# Redesigning a minibinder against a putative cyanobacterial restriction endonuclease domain

The target was a putative restriction endonuclease domain-containing protein from Cyanobacteriota, possibly one domain of a longer chain. The structures and binding outcomes described here were all computed; none was measured.

Target sequence: MTTTQTRLFTVQEYHKMADLGILHPDERVELIEGQILKMAAKNPPHSAITKRTADTLRDLLTKKADIRVQEPIHIDNRSEPEPDIAVVKINSRDYIDRHPIPNDVFLVIEVADRTLNYDCNKKAALYADAGIPEYWVIDVKNEKVIVFREPKSKTYQHKSTQDKHTILNLTTFSDIYLEVDKIFP

The site combined helix residues (among them T4, E13, M17 and L20), strand residues (E30, Q35, I36, L37, K38) and loop residues (M1, R7, F9, G21, I22, L23, H24, E27). It was largely hydrophobic, with charged groups around it and exposed backbone to pair with. The binder was a 66-residue minibinder.

Starting design: MEEVLTLSELILQAFFRKGSSDDAFEAFYKFLKQMFPDDPDITDEDIAEFLKEIRKEAEKLIEENQ

The predicted pose of the binder on its target:
């Protein structure tokens, strides 16, 4: 059936496929614009930078935000990505009833080892269209942070690149500064 | 690059992992019917044949790995 090969899935269908065992629990996938995508393998540099970034943000944002690592965001009925890091509003029940939605999200971070082009283009467009106010792509190979701000439609209107000798502020938390060298070993 | 996974690939893997039981077949059949409730070009028989072909392929792969 050719139609089943090209049909776009809803989030509800995606969850039901997991319930039925059609999606294996160990399969690292995400739902992007109705397509089920296999996520890139995590290698040691990716894992190390993800951990350091999450730990740094937890220290800086104690009692101000919740730091989620490789957990879903529910964007809409067709997209449920699993970003490497999401900085979200504190929820008194820890999101037991639902995944965070875009209005809950202050910052999304993708750690790009072999996925830089995808993270800076298709993923950036997804997050911008969702209205997520700030998006970072951490370039593992070049030890840089690419910062996207000011979403409008499917494009962030401001893009800058920070090397590890700089200090980066967060848009939502203007008095919080991250030393970029702390995320690179 | 992110790799797109198709419905047929996912169902094949599911039959391979869980075995090709009639219970699994029935559950997948009901799910697929819910995905195409108003498509005049996809009949109940088309869904059943789709699943039968995938189950047959999974059984072949299971045998080849024994």
């Amino acid at each position: 059936m050719t139609t089943t090969q090209t049909r776009l899935f809803t989030v509800q269908e995606y969850h039901k496929m997991a319930d039925l065992g059609i999606l294996h629990p160990d399969e690292r996938v995400e739902l992007i614009e109705g397509q089920i995508l296999k996520m890139a393998a995590k290698n040691p540099p990716h894992s190390a930078i993800t951990k350091r970034t999450a730990d740094t943000l937890r220290d800086l944002l104690t009692k101000k935000a919740d730091i989620r690592v490789q957990e879903p965001i529910h964007i809409d009925n067709r997209s449920e990505p699993e970003p490497d890091i999401a900085v979200v509003k504190i929820n008194s029940r820890d999101y037991i009833d639902r995944h965070p939605i875009p209005n809950d999200v202050f910052l999304v971070i993708e750690v790009a080892d072999r996925t830089l082009n995808y993270d800076c283009n298709k993923k950036a467009a997804l997050y911008a269209d969702a209205g997520i106010p700030e998006y970072w792509v951490i370039d593992v190979k070049n030890e840089k942070v690419i910062v996207f701000r000011e979403p409008k439609s499917k494009t962030y209107q401001h893009k800058s690149t920070q090397d590890k000798h700089t200090i980066l502020n967060l848009t939502t938390f203007s008095d919080i500064y991250l030393e970029v060298d702390k995320i690179f070993p | 690059m992110e790799e797109v996974l198709t419905l047929s690939e996912l169902i094949l893997q599911a039959f391979f992992r869980k075995g090709s039981s009639d219970d699994a077949f029935e559950a997948f059949y009901k799910f697929l019917k819910q995905m195409f409730p108003d498509d005049p070009d996809i009949t109940d028989e088309d869904i059943a044949e789709f699943l039968k072909e995938i189950r047959k392929e999974a059984e072949k792969l299971i045998e080849e790995n024994q």

In the starting model, the binder's first loop ran along the target's strand residues, its first helix sat over I22 and L23, and its second helix reached the target's helices and R7. Each variant below was built on the running best and compared with it.

## 1. Positions 3 and 11

Given E to K at position 3 and I to L at position 11, the variant was expected to surpass the running best in binding the target. In the binder's first loop, K3 kept the backbone-to-backbone hydrogen bond that E3 had made with the target's K38. In helix 1, I11 had only grazed the target's I22, whereas L11 sat firmly against it. The binder's K18 exchanged a hydrogen bond to the backbone of L20 for contact with G21. The fuller hydrophobic contact at position 11 may have helped, but the two mutations were not separated. Both were carried forward.

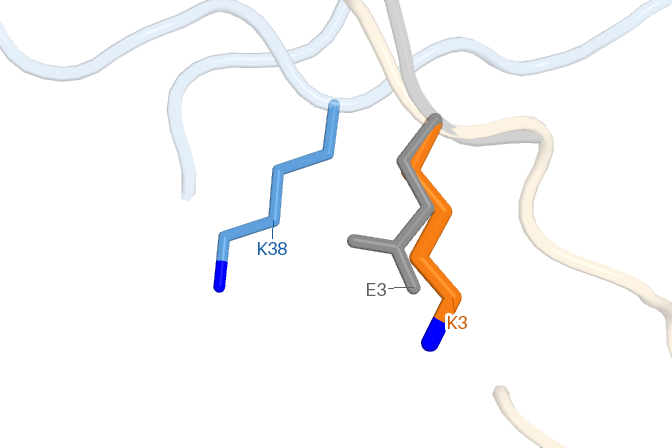
E to K at position 3 of the binder, beside the target's K38; the old side chain is gray, the new one orange and the target's residues blue. The close-ups each come from a single predicted structure, whose polar contacts are dashed; the discussion ignores those that don't recur across predictions.

## 2. Positions 10 and 36

The predicted affinity conferred by L to M at position 10 and F to D at position 36 trailed that of the running best by a wide margin. L10, in helix 1, had rested against the target's M17 and L23, and F36, in helix 2, against T4 and R7. The model placed neither replacement reliably. Swapping a large aromatic for a small charged group probably cost contact at position 36; methionine is itself hydrophobic, so its share of the loss is unclear. Neither mutation was kept.

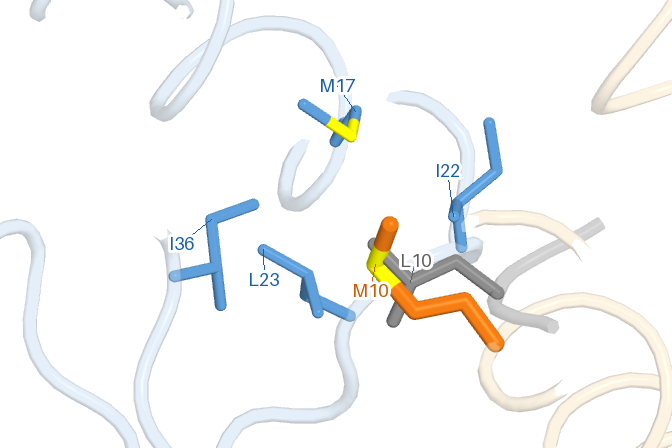
L to M at position 10 of the binder, with the target's M17, I22, L23 and I36.

## 3. Positions 10 and 17

Our calculations indicated that L to I at position 10 with R to Q at position 17 strongly disfavored complex formation with the target. I10 still found hydrophobic company, touching the target's I22, L23 and I36, but it lost M17. Also in helix 1, R17 had hydrogen-bonded to the backbone of G21 and I22 while lying against H24; Q17 kept only the H24 contact. Losing those hydrogen bonds is a plausible reason for the drop, though the change at position 10 may have contributed. The running best stood.

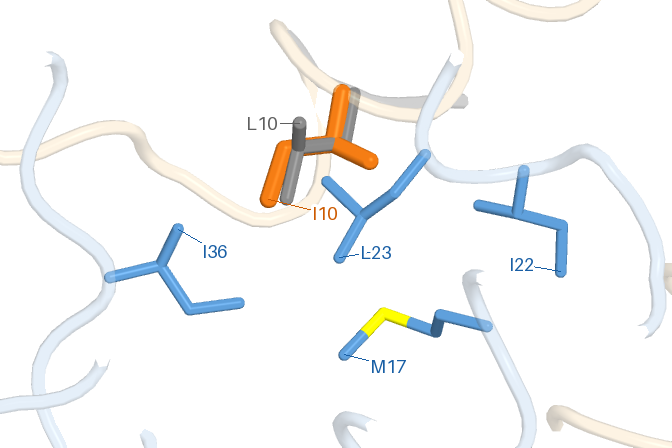
L to I at position 10 of the binder, with the target's M17, I22, L23 and I36.

## 4. Positions 2 and 46

Given E to S at position 2 and D to Y at position 46, the variant was expected to roughly equal the running best in binding the target. E2, in the first loop, had touched the target's L37, K38, M39 and Y118 while sitting near the like-charged E30. S2 touched only L37. In helix 3, D46 had merely brushed M1; Y46 gained contact with T4, while the binder's F50 lost M1. Relief from the like charge and the new tyrosine contact may have offset the losses. The mutations were not adopted.

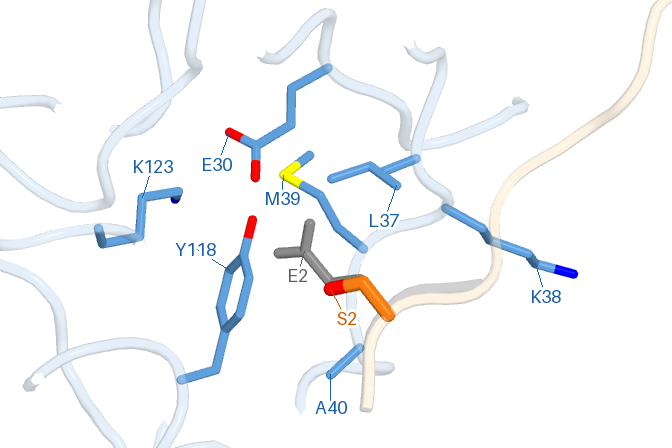
E to S at position 2 of the binder, with the target's E30, L37, K38, M39, A40, Y118 and K123.

## 5. Positions 2 and 4

The predicted affinity conferred by E to V at position 2 and V to T at position 4 about equaled that of the running best. V2 held on to the target's L37 and Y118, gave up K38 and M39, and removed the negative charge near E30. V4, also in the first loop, had lain against Q35 and L37; T4 kept only L37. The smaller set of contacts may have been balanced by the lost charge clash. Neither mutation was carried forward.

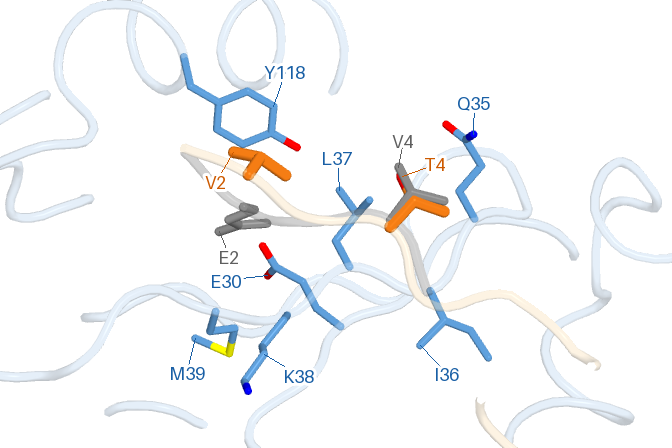
E to V at position 2 and V to T at position 4 of the binder, with the target's E30, Q35, I36, L37, K38, M39 and Y118.

## 6. Positions 17 and 28

Our calculations indicated that R to D at position 17 with F to K at position 28 strongly disfavored complex formation with the target. R17 had supplied hydrogen bonds to the backbone of G21 and I22 and contact with H24. F28, in helix 2, had rested on I22. Neither new side chain could be placed with confidence. Aspartate is shorter and oppositely charged, and lysine puts a charge where an aromatic ring had met a hydrophobic residue; either could account for the loss. Both were discarded.

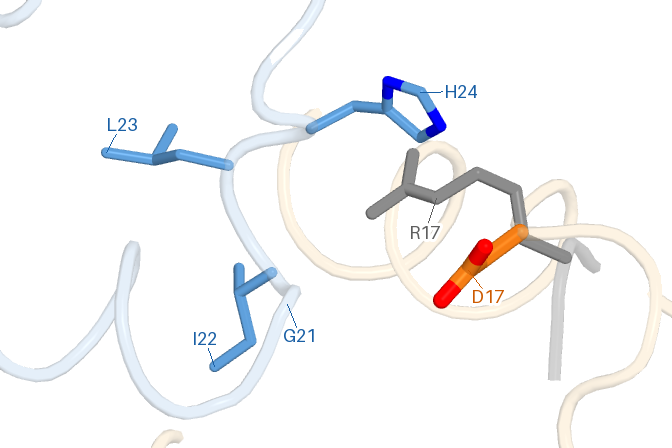
R to D at position 17 of the binder, with the target's G21, I22, L23 and H24.

## 7. Positions 13 and 18

Given Q to S at position 13 and K to L at position 18, the variant was expected to surpass the running best in binding the target. Both positions lie in helix 1. Position 13 had no lasting contact with the target before or after, and L18 met the target's G21 just as K18 had. The contacts therefore do not explain the gain, although an uncharged, hydrophobic side chain may suit the surroundings of position 18 better. Both mutations joined the running best.

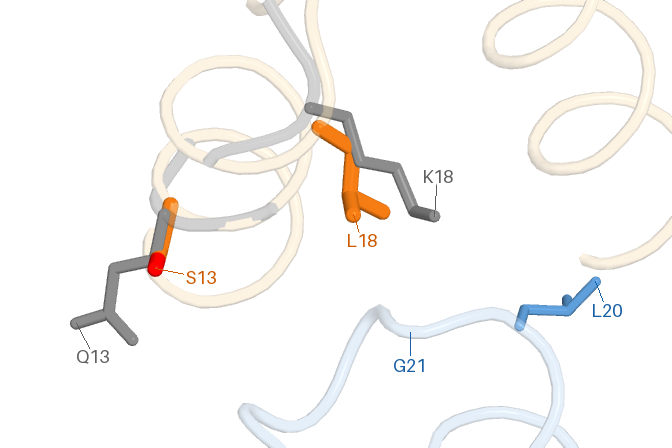
Q to S at position 13 and K to L at position 18 of the binder, with the target's L20 and G21.

## 8. Positions 11 and 18

The predicted affinity conferred by L to Y at position 11 and L to E at position 18 trailed that of the running best by a wide margin. L11 had covered the target's I22 and L18 had met G21; the model settled on no reliable position for either replacement. Tyrosine is bulkier and more polar than leucine, and glutamate brings a charge, so both were poor substitutes for small hydrophobic contacts. Which did more harm is unknown. The leucines stayed.

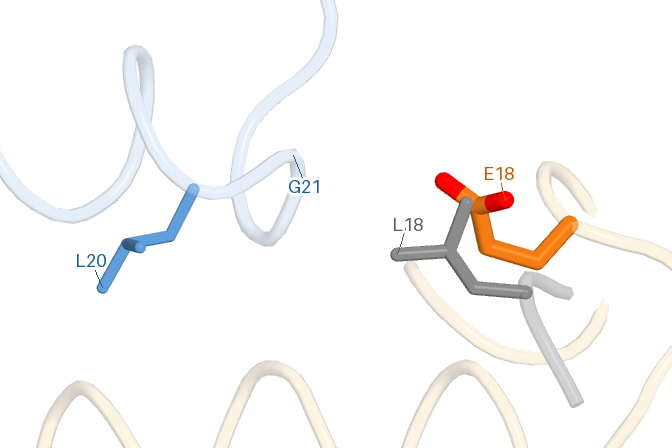
L to E at position 18 of the binder, with the target's L20 and G21.

## 9. Positions 10 and 42

Our calculations indicated that L to Y at position 10 with I to W at position 42 strongly disfavored complex formation with the target. Y10 touched more of the target than L10 had, adding M17 and I36 to L23. In the loop before helix 3, W42 moved from M1 to T3. Elsewhere, E2 lost Y118 and K3 lost its backbone pairing with K38. The larger aromatics may have disturbed the fit of the first loop, outweighing their own contacts. The running best was unchanged.

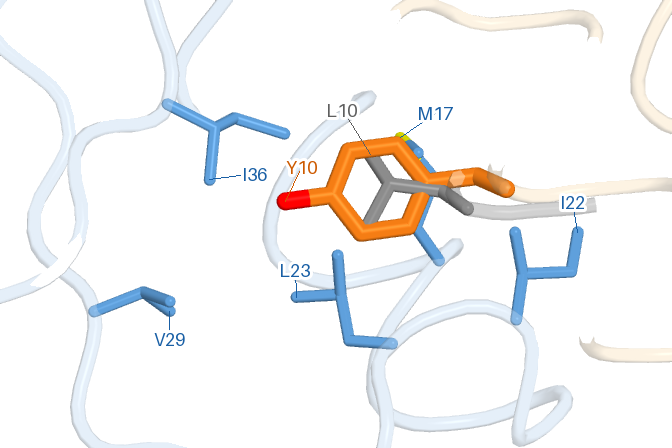
L to Y at position 10 of the binder, with the target's M17, I22, L23, V29 and I36.

## 10. Positions 34 and 37

Given Q to E at position 34 and P to K at position 37, the variant was expected to surpass the running best in binding the target. Position 34 is in helix 2 and position 37 in the loop just after it. Neither residue had a lasting contact with the target, before or after, so the modeled interface offers no explanation. Both mutations were carried forward.

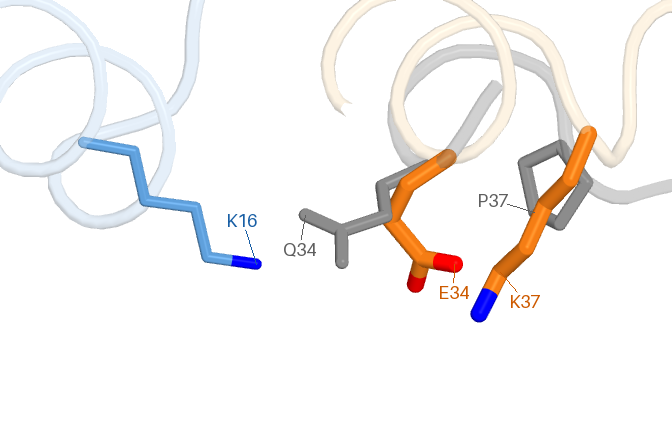
Q to E at position 34 and P to K at position 37 of the binder, with the target's K16.

## 11. Positions 10 and 28

The predicted affinity conferred by L to K at position 10 and F to H at position 28 trailed that of the running best by a wide margin. K10 formed a salt bridge with the target's E27 and touched M17, I22 and L23, and H28 kept the contact with I22. On contacts alone, this looked like an improvement. A likely reason for the loss is the cost of placing a charge among hydrophobic residues, with the more polar histidine perhaps adding to it. Both were dropped.

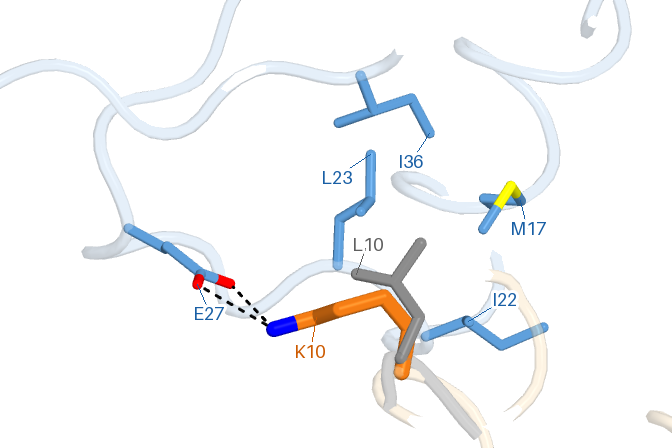
L to K at position 10 of the binder, with the target's M17, I22, L23, E27 and I36.

## 12. Positions 6 and 10

Our calculations indicated that T to H at position 6 with L to D at position 10 strongly disfavored complex formation with the target. T6, in the first loop, had only grazed the target's Q5, while L10 had rested on L23. Neither replacement was placed reliably. Aspartate puts a negative charge in a hydrophobic setting that also has the target's E27 nearby, which probably hurt; the effect of H6 cannot be separated. The running best stood.

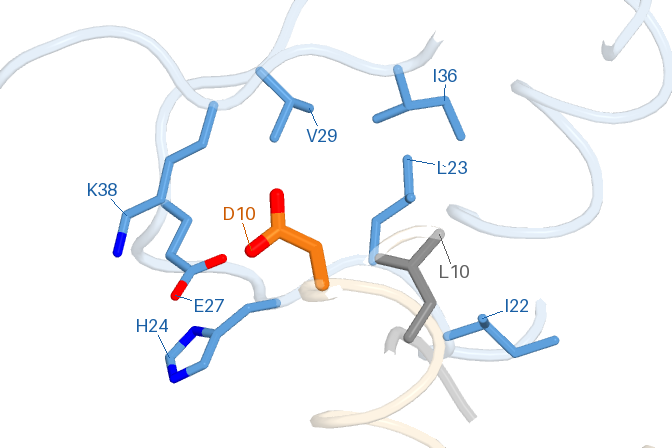
L to D at position 10, with the variant laid onto the earlier design's pose, and the target's I22, L23, H24, E27, V29, I36 and K38.

## 13. Positions 2 and 28

Given E to N at position 2 and F to Y at position 28, the variant was expected to roughly equal the running best in binding the target. E2 had met the target's M39 and Y118 near the like-charged E30. N2 made only loose contact with its surroundings, including E30, L37 and Y118, but carried no charge. Y28 kept its place against I22, as might be expected of another aromatic ring. Neither mutation was adopted.

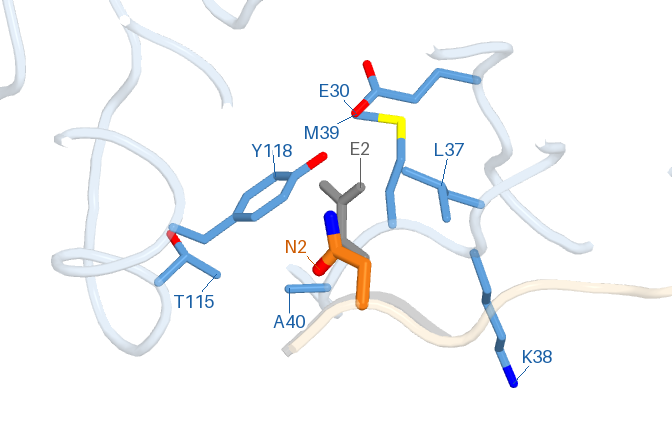
E to N at position 2 of the binder, with the target's E30, L37, K38, M39, A40, T115 and Y118.

## 14. Positions 10 and 35

The predicted affinity conferred by L to Y at position 10 and M to N at position 35 trailed that of the running best by a wide margin. L10 had touched the target's L23. M35, in helix 2, had lain against R7, F9 and E13, with its backbone hydrogen-bonded to R7. Neither new residue had a dependable position in the model. Asparagine is shorter and more polar than methionine, so lost hydrophobic contact is a reasonable suspicion. Both were rejected.

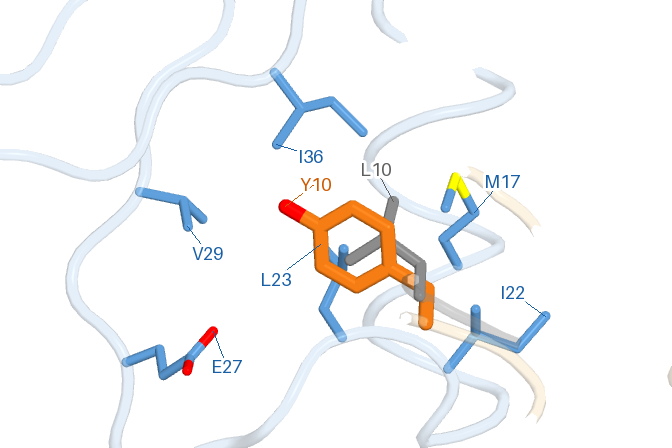
L to Y at position 10 of the binder, with the target's M17, I22, L23, E27, V29 and I36.

## 15. Positions 14 and 27

Our calculations indicated that A to Y at position 14 with A to I at position 27 disfavored complex formation with the target, a clear loss though not among the largest. In helix 1, A14 had sat against the target's I22; Y14 met G21 instead. In helix 2, I27 gained firm contact with L20. Meanwhile R17 lost its hydrogen bond to the backbone of I22, L18 lost G21 and F36 lost T4. The bulk of Y14 may have shifted its neighbors. Neither mutation was kept.

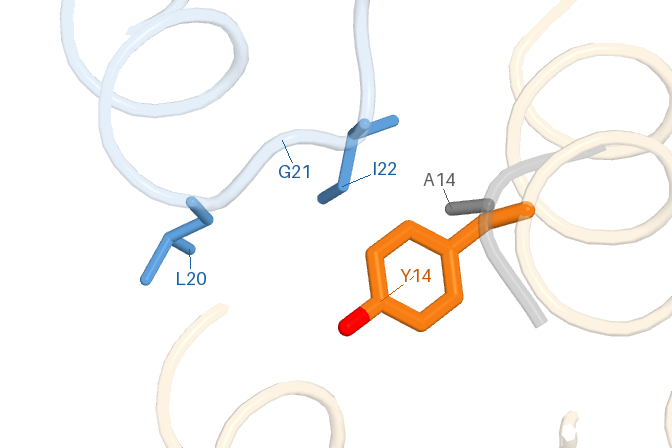
A to Y at position 14 of the binder, with the target's L20, G21 and I22.

## The final design

The overall best was the variant from section 10, carrying K3, L11, S13, L18, E34 and K37. It was predicted to bind far better than the starting design, and its interface was modeled with confidence.

Final design: MEKVLTLSELLLSAFFRLGSSDDAFEAFYKFLKEMFKDDPDITDEDIAEFLKEIRKEAEKLIEENQ

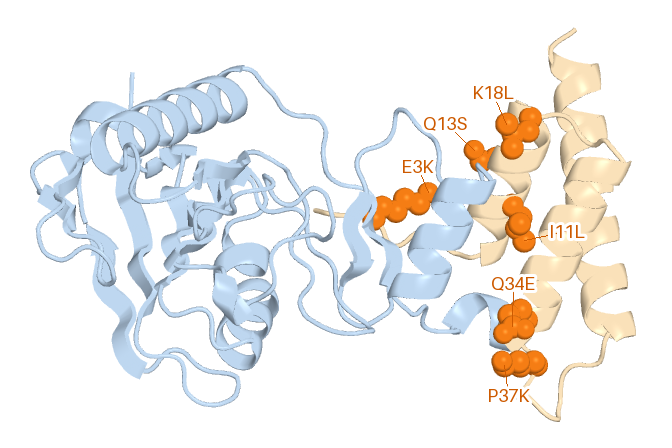
The whole final complex, with the target pale blue, the binder pale orange and the side chains that differ from the start shown as orange spheres.

## What this target wants from a binder

The predictions favored a hydrophobic first helix over the target's I22 and L23. Leucine at position 10 looked most worth protecting: every variant that replaced it, whether with M, I, Y, K or D, fell far short, even when the new residue gained contacts. Each also carried a second mutation, so the evidence is consistent rather than conclusive. Leucine served well at positions 11 and 18, and small alanine at position 14 seemed safer than tyrosine.

Arginine at position 17 merits keeping for its hydrogen bonds to the target's backbone at G21 and I22; both variants that replaced it did much worse, again with partner mutations. Position 28 favored an aromatic ring against I22: tyrosine was tolerated, while the variants with lysine or histidine there failed badly in company with other changes. M35 and F36 filled the region around the target's T4, R7 and F9, and polar replacements there coincided with large losses.

The first loop was more forgiving. Position 2 accepted S, V or N with little predicted change, and threonine at position 4 was tolerated alongside one of these. The backbone pairing of K3 and L5 with the target's K38 and I36 is worth preserving.

The main things to avoid are charge or extra bulk in the helix 1 contact surface, and judging a mutation by its new contacts alone. The gains that came with S13, E34 and K37 had no visible origin at the interface, so those residues are best kept as useful but unexplained.